User: The target is a bacterial RNase H type-1 domain-containing protein, possibly just one domain of it.

Target sequence: MIIYTDGGSRGNPGKAALGVVFCNEKGQTIKEYSEYLGDNLTNNEAEYLAVIFALKKFKLLFSKELAKKSELEIRSDSELIVRQLKAEYKILEEKIQKLFLEVWNLKFDFGKIKFKLIKREKNKQADFLVNQALDSQSKSQTLI

Starting 80-residue minibinder: QLTIRELLQMLRRLQQMIRQARRNAAQNGADDDDDAADAADDDDDAAGGKLNQLYYIYRIFLRIFLRRLAEAARRRRRRQ

Folding the sequences together gives this model.
Amino acid sequence: MIIYTDGGSRGNPGKAALGVVFCNEKGQTIKEYSEYLGDNLTNNEAEYLAVIFALKKFKLLFSKELAKKSELEIRSDSELIVRQLKAEYKILEEKIQKLFLEVWNLKFDFGKIKFKLIKREKNKQADFLVNQALDSQSKSQTLI
Amino acid sequence: QLTIRELLQMLRRLQQMIRQARRNAAQNGADDDDDAADAADDDDDAAGGKLNQLYYIYRIFLRIFLRRLAEAARRRRRRQ
């Protein structure tokens, strides 16, 4: 299964959201998520939270038993987090280390997880879902 | 956020993986060459081999685990 993840904040740090797209091997979308994450989060924190969300949601949608037999490819347009998740870059910030450890712990519930860097132009749907969640938060504030 | 129990469980798993990786390297004749017999998967490991990645990850888990133990110990002392 292929999973597209994106996370971002407006302000960095600021209001943050994630976008996640589950695809089968034929490239067909199975499920999409657009979620507001809260305030005072950096882009990198949001990117990690998107990966964590995707892995947790997989287990809820398909079961822990199927996850253990599954091979997933997580696609992200963030070179930093992909390199960190592949243990190619050191992680200096403790808050990012804690998120990294959460991803690492989740990996043991799956058969195999690959992380793949993709170009931003290839991650448009996940990016749209991030902006959708952030825009919905702004509209809610405006309707007072 | 990982609990102290989860961190300890991961440290134990990583120790076993490290022992296994070291054993595999020794069996391959350790010519200090690059004949790494089996990078199970290809895409992940350009930067320093699997053993170096495992040590790096282990050190992060250990540091966070020790911090959590220290926090728990401080909480118990405050209740004197």
């Amino acid at each position: 299964m292929i999973i597209y993840t994106d996370g971002g904040s407006r302000g960095n740090p600021g209001k943050a959201a994630l976008g996640v797209v589950f695809c089968n091997e034929k490239g067909q979308t199975i499920k999409e998520y657009s979620e507001y994450l809260g305030d005072n989060l950096t882009n990198n924190e949001a990117e990690y939270l998107a990966v964590i969300f995707a892995l947790k949601k997989f287990k809820l949608l398909f079961s822990k038993e199927l996850a253990k037999k599954s091979e997933l490819e997580i696609r992200s347009d963030s070179e930093l987090i992909v390199r960190q998740l592949k243990a190619e870059y050191k992680i200096l910030e403790e808050k990012i280390q804690k998120l990294f450890l959460e991803v690492w712990n989740l990996k043991f519930d799956f058969g195999k997880i690959k992380f793949k860097l993709i170009k931003r132009e290839k991650n448009k749907q996940a990016d749209f879902l991030v902006n959708q969640a952030l825009d919905s938060q702004s509209k809610s504030q405006t309707l007072i | 956020q990982l609990t102290i129990r989860e961190l300890l469980q991961m440290l134990r798993r990583l120790q076993q993986m490290i022992r296994q990786a070291r054993r595999n390297a020794a069996q391959n004749g350790a010519d200090d060459d690059d004949d790494a017999a089996d990078a199970a998967d290809d895409d992940d490991d350009a930067a320093g081999g699997k053993l170096n990645q495992l040590y790096y990850i282990y050190r992060i888990f250990l540091r966070i685990f020790l911090r959590r133990l220290a926090e728990a110990a401080r909480r118990r002392r405050r209740r004197q």

Where is the site?

Reply: It centres on a target helix carrying Glu94, Gln97, Phe100, Leu101, Trp104, Asn105 and Phe108, with the loop from Ala87 to Ile91 alongside. The binder faces it mainly with helices 1 and 3. All structures and outcomes here are computed predictions, not measurements. Each step is compared with the parent, the best design so far.

User: Is binding to the target preserved in the E6L+M17W variant?

Reply: No, predicted binding is reduced, and the parent stays. In binder helix 1, Glu6 only grazes the target's Asn105, while Met17 rests against its Phe108. The variant has no reliable placement. A rigid tryptophan may fit poorly where flexible methionine sits, but the two mutations aren't tested separately.

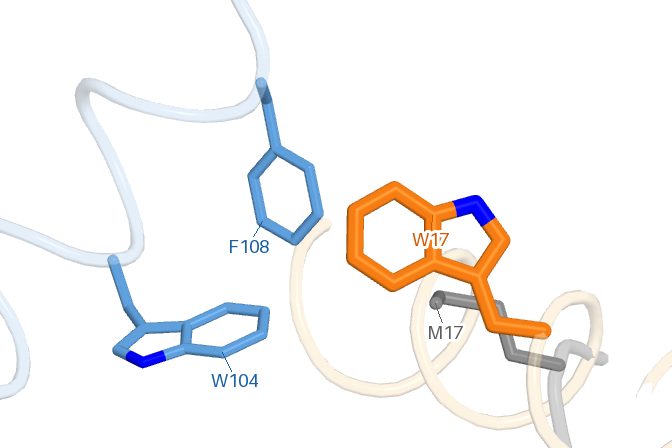
M17W near the target's Trp104 and Phe108, with the old side chain gray, the new one orange and target residues blue. The close-ups each come from a single predicted structure, whose polar contacts are dashed; only those that persist from model to model count as bonds in the text.

User: Would you expect I60N to destabilise the complex?

Reply: Yes, the complex is likely destabilised, so Ile60 stays. This helix 3 residue lies against the target's Gln97, Phe100 and Leu101, and with asparagine the model finds no convincing arrangement. Burying a polar amide on this largely oily patch is probably costly.

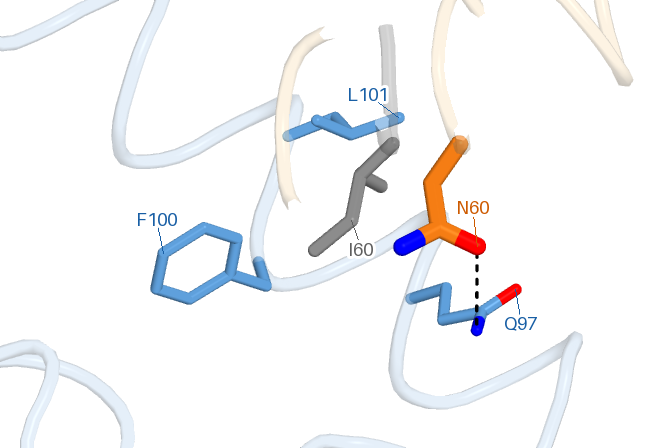
I60N with the target's Gln97, Phe100 and Leu101.

User: Can you tell me whether I60Q damages the interface?

Reply: Yes, binding likely suffers, and the parent is kept. Glutamine reaches further than asparagine, yet the docking is again uncertain. That suggests the problem beside the target's Phe100 and Leu101 is polarity more than length.

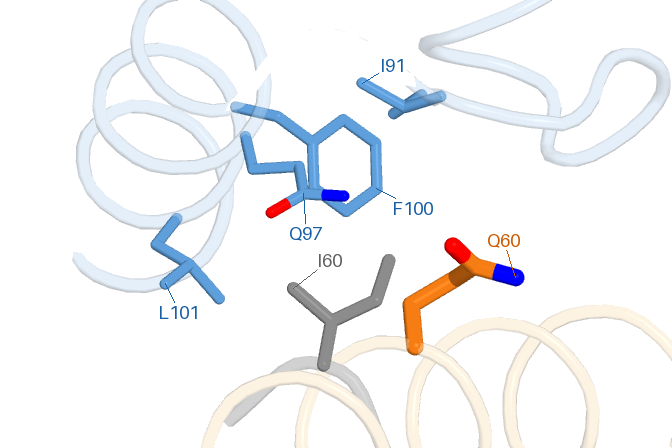
I60Q with the target's Ile91, Gln97, Phe100 and Leu101.

User: Is binding preserved with R67E?

Reply: Yes, it is essentially preserved in the prediction, though not adopted. Arg67 in binder helix 3 forms a salt bridge with the target's Glu94, and glutamate puts like charges together instead. Binder Met10 also gains contact with the target's Trp104. The bridge seems dispensable, perhaps because water screens charges at the site's edge.

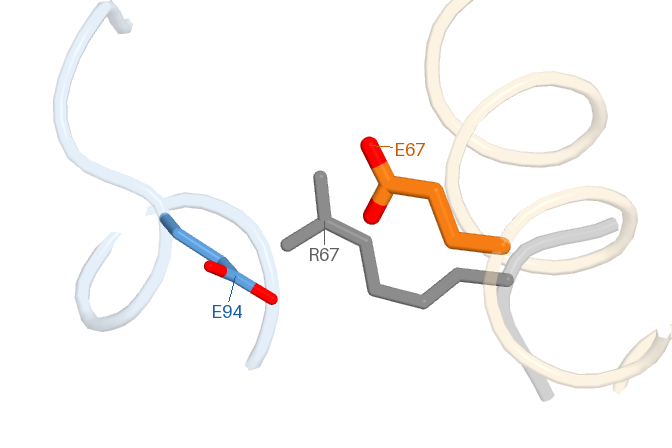
R67E with the target's Glu94.

User: Would you expect F61Y to destabilise the complex?

Reply: Yes, it likely does, so Phe61 stays. Its ring, on helix 3, nestles against the target's Leu101 and Trp104, whereas the tyrosine variant cannot be placed with confidence. The added hydroxyl may lack room or a hydrogen-bond partner.

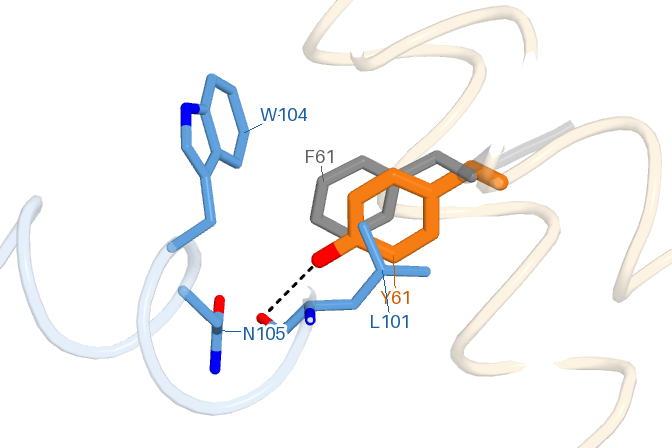
F61Y with the target's Leu101, Trp104 and Asn105.

User: Does I57M damage the interface?

Reply: Yes, binding likely suffers, and the parent is unchanged. Binder Ile57, also on helix 3, presses on the target's Phe100 and Trp104. Methionine leaves no dependable binding geometry despite being hydrophobic, so its longer, unbranched shape may be the difficulty.

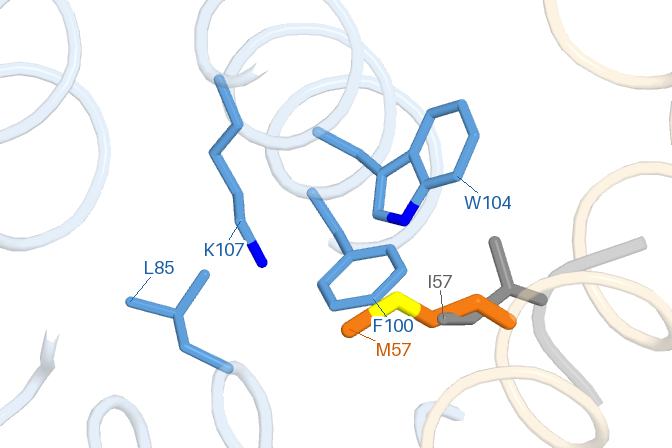
I57M with the target's Leu85, Phe100, Trp104 and Lys107.

User: Is binding preserved in D41E+A47R+Q53R+I57L?

Reply: No, it is predicted to fall, and none of these is kept. Binder Asp41, in a loop, and Ala47, in helix 3, make no lasting target contact. Gln53 touches the target's Ala87, and Ile57 its Phe100 and Trp104. The variant's position is unresolved. Leucine might misfit at 57, but any of the four could contribute.

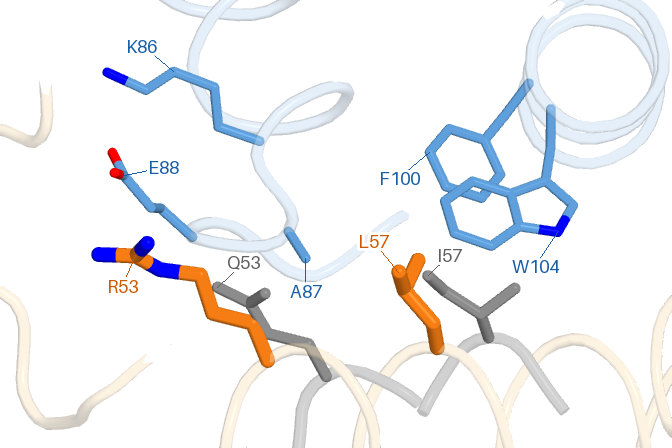
I57L and Q53R with the target's Ala87, Glu88, Phe100 and Trp104.

User: Would you expect M10Q+D38N to destabilise the complex?

Reply: No, the complex is likely stabilised greatly, and this becomes the parent. In binder helix 1, Gln10 keeps methionine's packing against the target's Asn105 and Phe108 and adds hydrogen bonds to Trp104 and Asn105. The binder's Gln1 backbone also bonds to the target's Glu102, which Leu2 now touches. Loop residue 38 has no stable contact either way. An amide suits the polar groups of tryptophan and asparagine, making M10Q a plausible explanation, although it isn't tested alone.

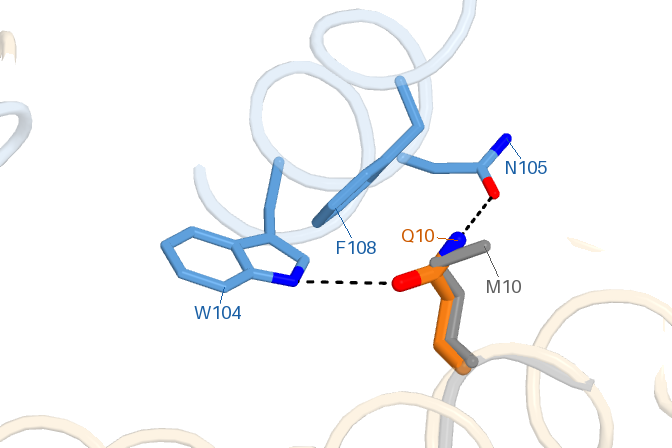
M10Q with the target's Trp104, Asn105 and Phe108.

User: Can you tell me whether R13F+D44E damages the interface?

Reply: Yes, binding likely suffers badly, so the parent stands. Arg13 in binder helix 1 lies against the target's Phe108, while loop residue Asp44 just brushes its Lys112 and Lys114. No trustworthy complex emerges for the variant. Arginine may suit this spot by pairing with the ring while staying hydrated, but the cause isn't isolated.

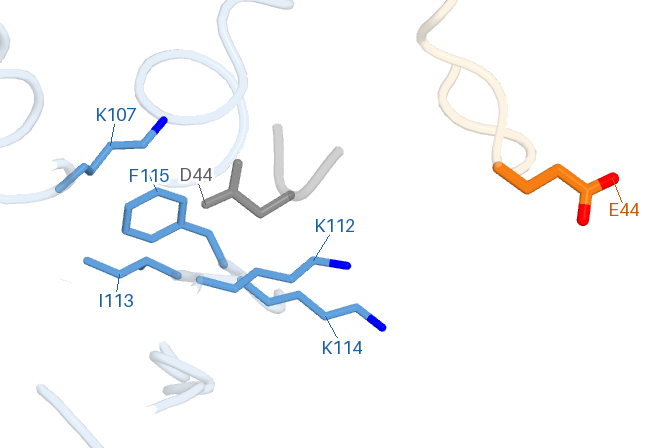
D44E, with the variant overlaid on the earlier design's pose, near the target's Lys107, Lys112 and Lys114.

User: Is binding preserved with A40L?

Reply: Yes, predicted binding is about the same, and the parent stays. Neither alanine nor leucine at this binder loop position holds any contact with the target, so the extra hydrophobic surface seems to go unused.

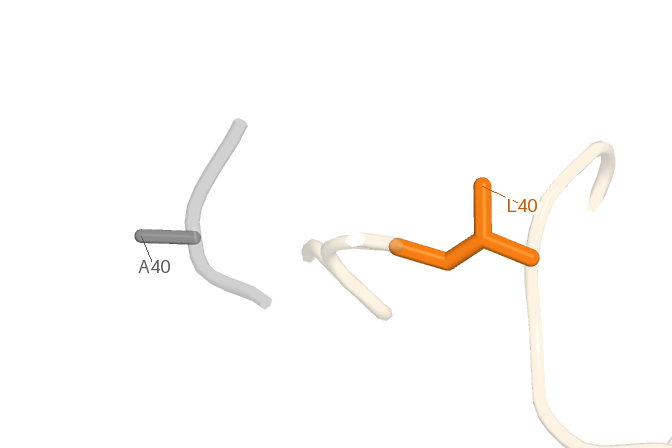
A40L, with the old binder overlaid on the new pose and no target residue near enough to draw.

User: Would you expect I64H to destabilise the complex?

Reply: No, the complex is likely stabilised, and this is the new parent. On binder helix 3, His64 retains isoleucine's packing against the target's Lys98 and Leu101 and adds a hydrogen bond to Gln97. A ring with polar nitrogens probably suits this border between oily and polar surface.

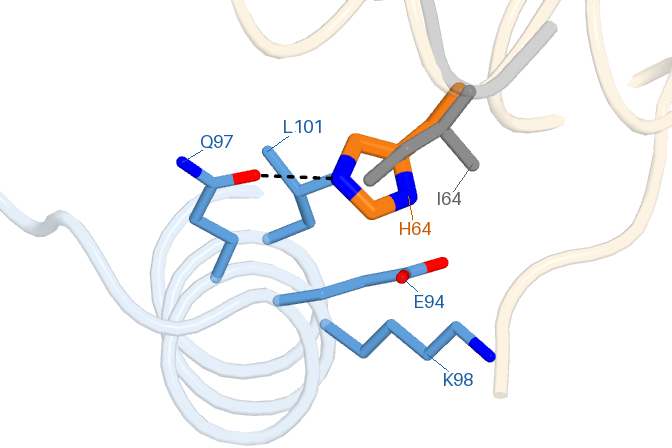
I64H with the target's Glu94, Gln97, Lys98 and Leu101.

User: Does Q9R+I57V damage the interface?

Reply: No, binding likely holds, though the parent is retained. Position 9 in binder helix 1 has no persistent contact before or after. Val57 still meets the target's Phe100 and Trp104, while binder Gln10 loses its hydrogen bond to Trp104. Valine branches next to the backbone, as isoleucine does, which may explain why it is tolerated.

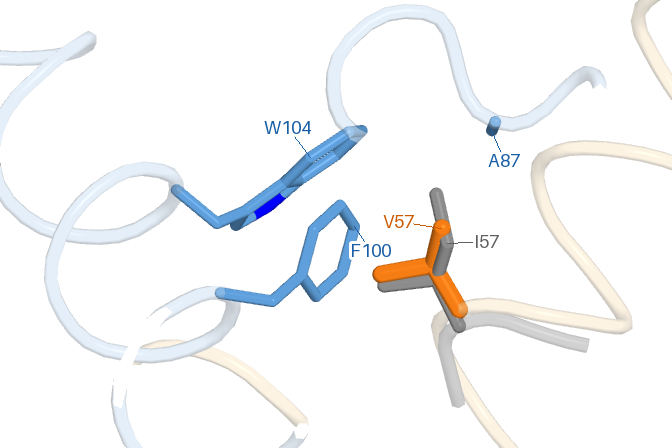
I57V with the target's Ala87, Phe100 and Trp104.

User: Is binding preserved in D43S+Y56N+I57M+F61W?

Reply: No, predicted binding drops sharply, and the set is dropped. Binder Asp43 only skims the target's Glu88, but Tyr56 leans on its Lys90 and hydrogen-bonds to the Ile91 backbone. Ile57 and Phe61 cover Phe100, Leu101 and Trp104. The variant has no credible docking. I57M is already unfavourable alone, and shortening 56 or enlarging 61 could add to that.

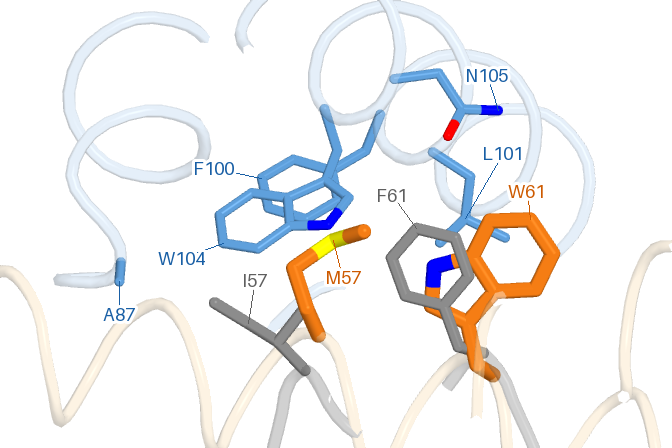
I57M and F61W with the target's Phe100, Leu101 and Trp104.

User: Would you expect R63K to destabilise the complex?

Reply: No, stability likely stays the same, and so does the parent. Arg63 in binder helix 3 hydrogen-bonds to the target's Gln97. Lysine keeps that bond and adds a salt bridge to Glu94. As with R67E, charge pairing there appears to count for little.

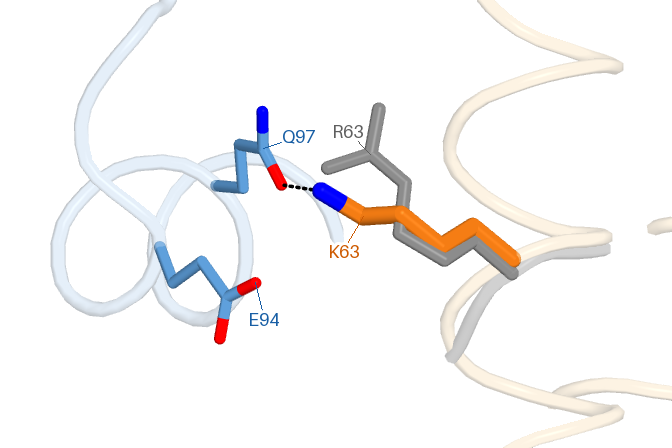
R63K with the target's Glu94 and Gln97.

User: Can you tell me whether Q53R alone damages the interface?

Reply: No, binding likely holds, without a gain that would replace the parent. Binder Gln53 touches the target's Ala87 and hydrogen-bonds to its backbone. Arginine keeps the packing but exchanges the bond for a salt bridge with Glu88, apparently an even trade.

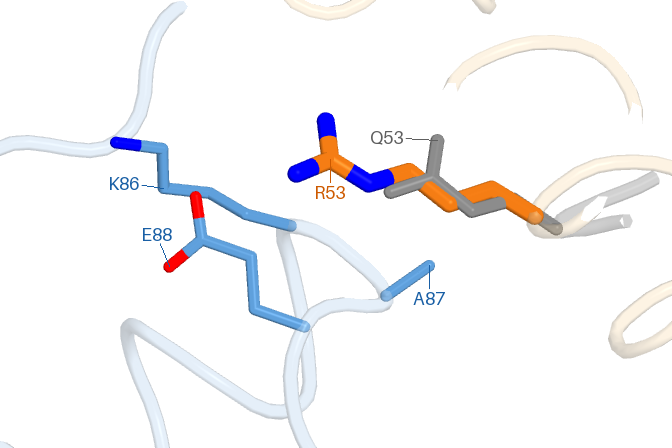
Q53R with the target's Lys86, Ala87 and Glu88.

User: Is binding preserved with I57M+F61L?

Reply: No, it is predicted to be much weaker, so the parent remains. Both binder positions normally contact the target's Trp104, with Ile57 also on Phe100 and Phe61 on Leu101. The variant finds no reliable fit. Losing the flat ring may compound the methionine problem, but F61L isn't tested alone.

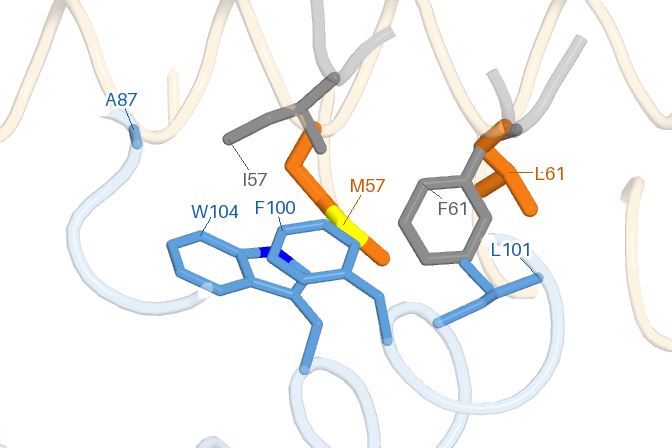
I57M and F61L with the target's Phe100, Leu101 and Trp104.

User: Would you expect E6R+D43V+F61I+H64R to destabilise the complex?

Reply: Yes, likely severely, and none is carried forward. Binder Glu6 and Asp43 have only glancing contacts. Phe61 sits on the target's Leu101 and Trp104, and His64 bonds to Gln97 while touching Lys98 and Leu101. The variant's arrangement is uncertain. Replacing both rings could spoil their packing, and arginine might repel Lys98, but these effects can't be separated.

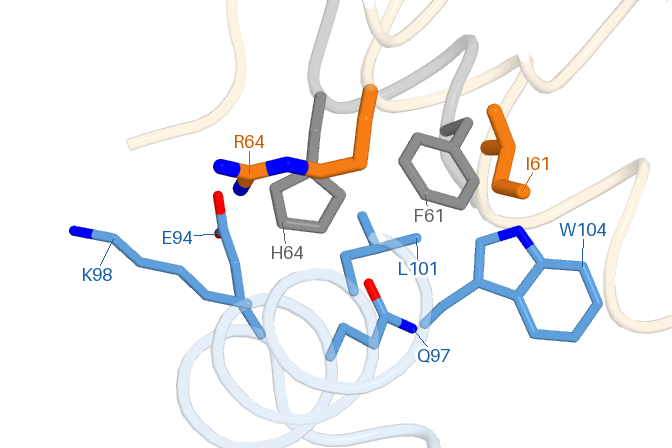
H64R and F61I with the target's Gln97, Lys98, Leu101 and Trp104.

User: Does E6Q+Q53R+I57V+I60L damage the interface?

Reply: No, it likely benefits binding, and this becomes the parent. Binder Leu60 reaches the target's Phe100 as well as Gln97 and Leu101, whereas the previous parent's Ile60 misses that ring. Val57 keeps Phe100 and Trp104. Arg53 lies against Ala87 and Glu88 without glutamine's backbone bond, Gln6 still grazes Asn105, and binder Asp42 picks up the target's Lys114. Valine and leucine may fill the hydrophobic patch better together, though no single mutation can take the credit.

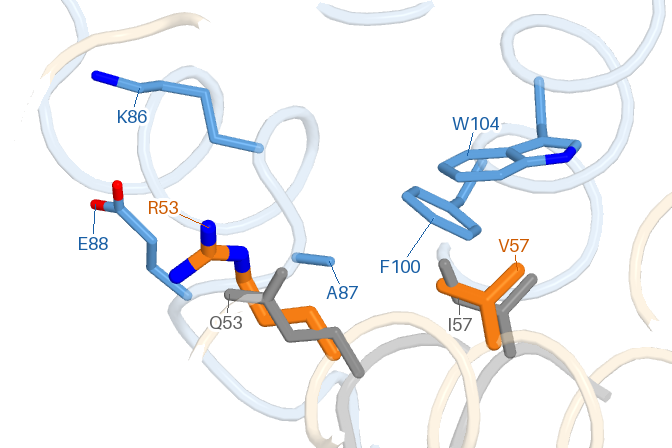
Q53R and I57V with the target's Ala87, Glu88, Phe100 and Trp104.

User: Is binding preserved in L2Y+L14V+L60V+F61W?

Reply: No, predicted binding falls steeply, and the parent is kept. Binder Leu2 contacts the target's Leu101, Glu102 and Asn105, Leu14 meets Trp104, and Leu60 and Phe61 span the patch from Gln97 to Trp104. The model cannot settle on a placement for the variant. The valines may leave gaps while the larger rings crowd their neighbours, but which matters most is unknown.

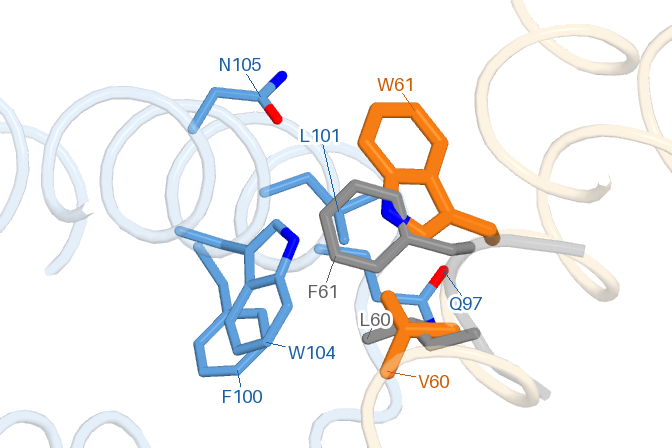
L60V and F61W with the target's Gln97, Phe100, Leu101 and Trp104.

User: Which design is best overall?

Reply: The one carrying E6Q+M10Q+D38N+Q53R+I57V+I60L+I64H. Its interface is confidently modelled, and its predicted binding is far better than the starting design's.

Final sequence: QLTIRQLLQQLRRLQQMIRQARRNAAQNGADDDDDAANAADDDDDAAGGKLNRLYYVYRLFLRHFLRRLAEAARRRRRRQ

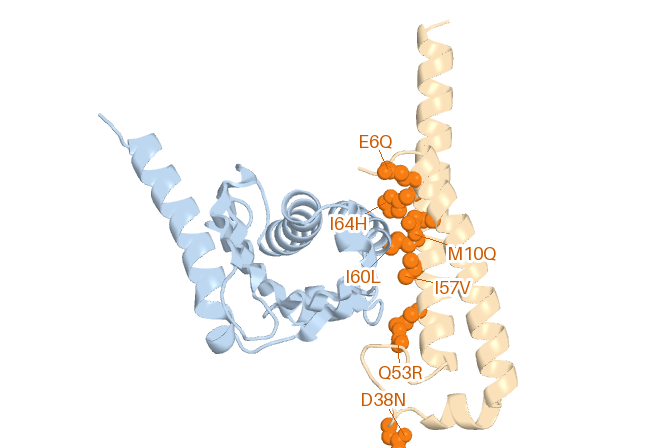
The whole final complex, with the target pale blue, the binder pale orange and side chains that differ from the start as orange spheres.

User: What does this target want from a binder?

Reply: The predictions favour closely fitted hydrophobic side chains over the target's Phe100, Leu101 and Trp104. On the binder, that means isoleucine or valine at 57, leucine or isoleucine at 60, and phenylalanine at 61. The best design supports these with Leu2, Leu14 and Leu54, sets Arg13 and Met17 against the target's Phe108, and reaches its Lys90 and Ile91 with Tyr56.

Around that core, they favour side chains that both pack and hydrogen-bond: binder His64 by the target's Gln97 and, less directly established, Gln10 by its Trp104 and Asn105. Salt bridges to the target's Glu88 or Glu94 make little predicted difference, as does leucine at the binder's distant position 40.

They argue against polar amides at binder position 60, methionine at 57 and tyrosine at 61. Every other replacement tried at 61 also fares poorly, though only alongside other mutations.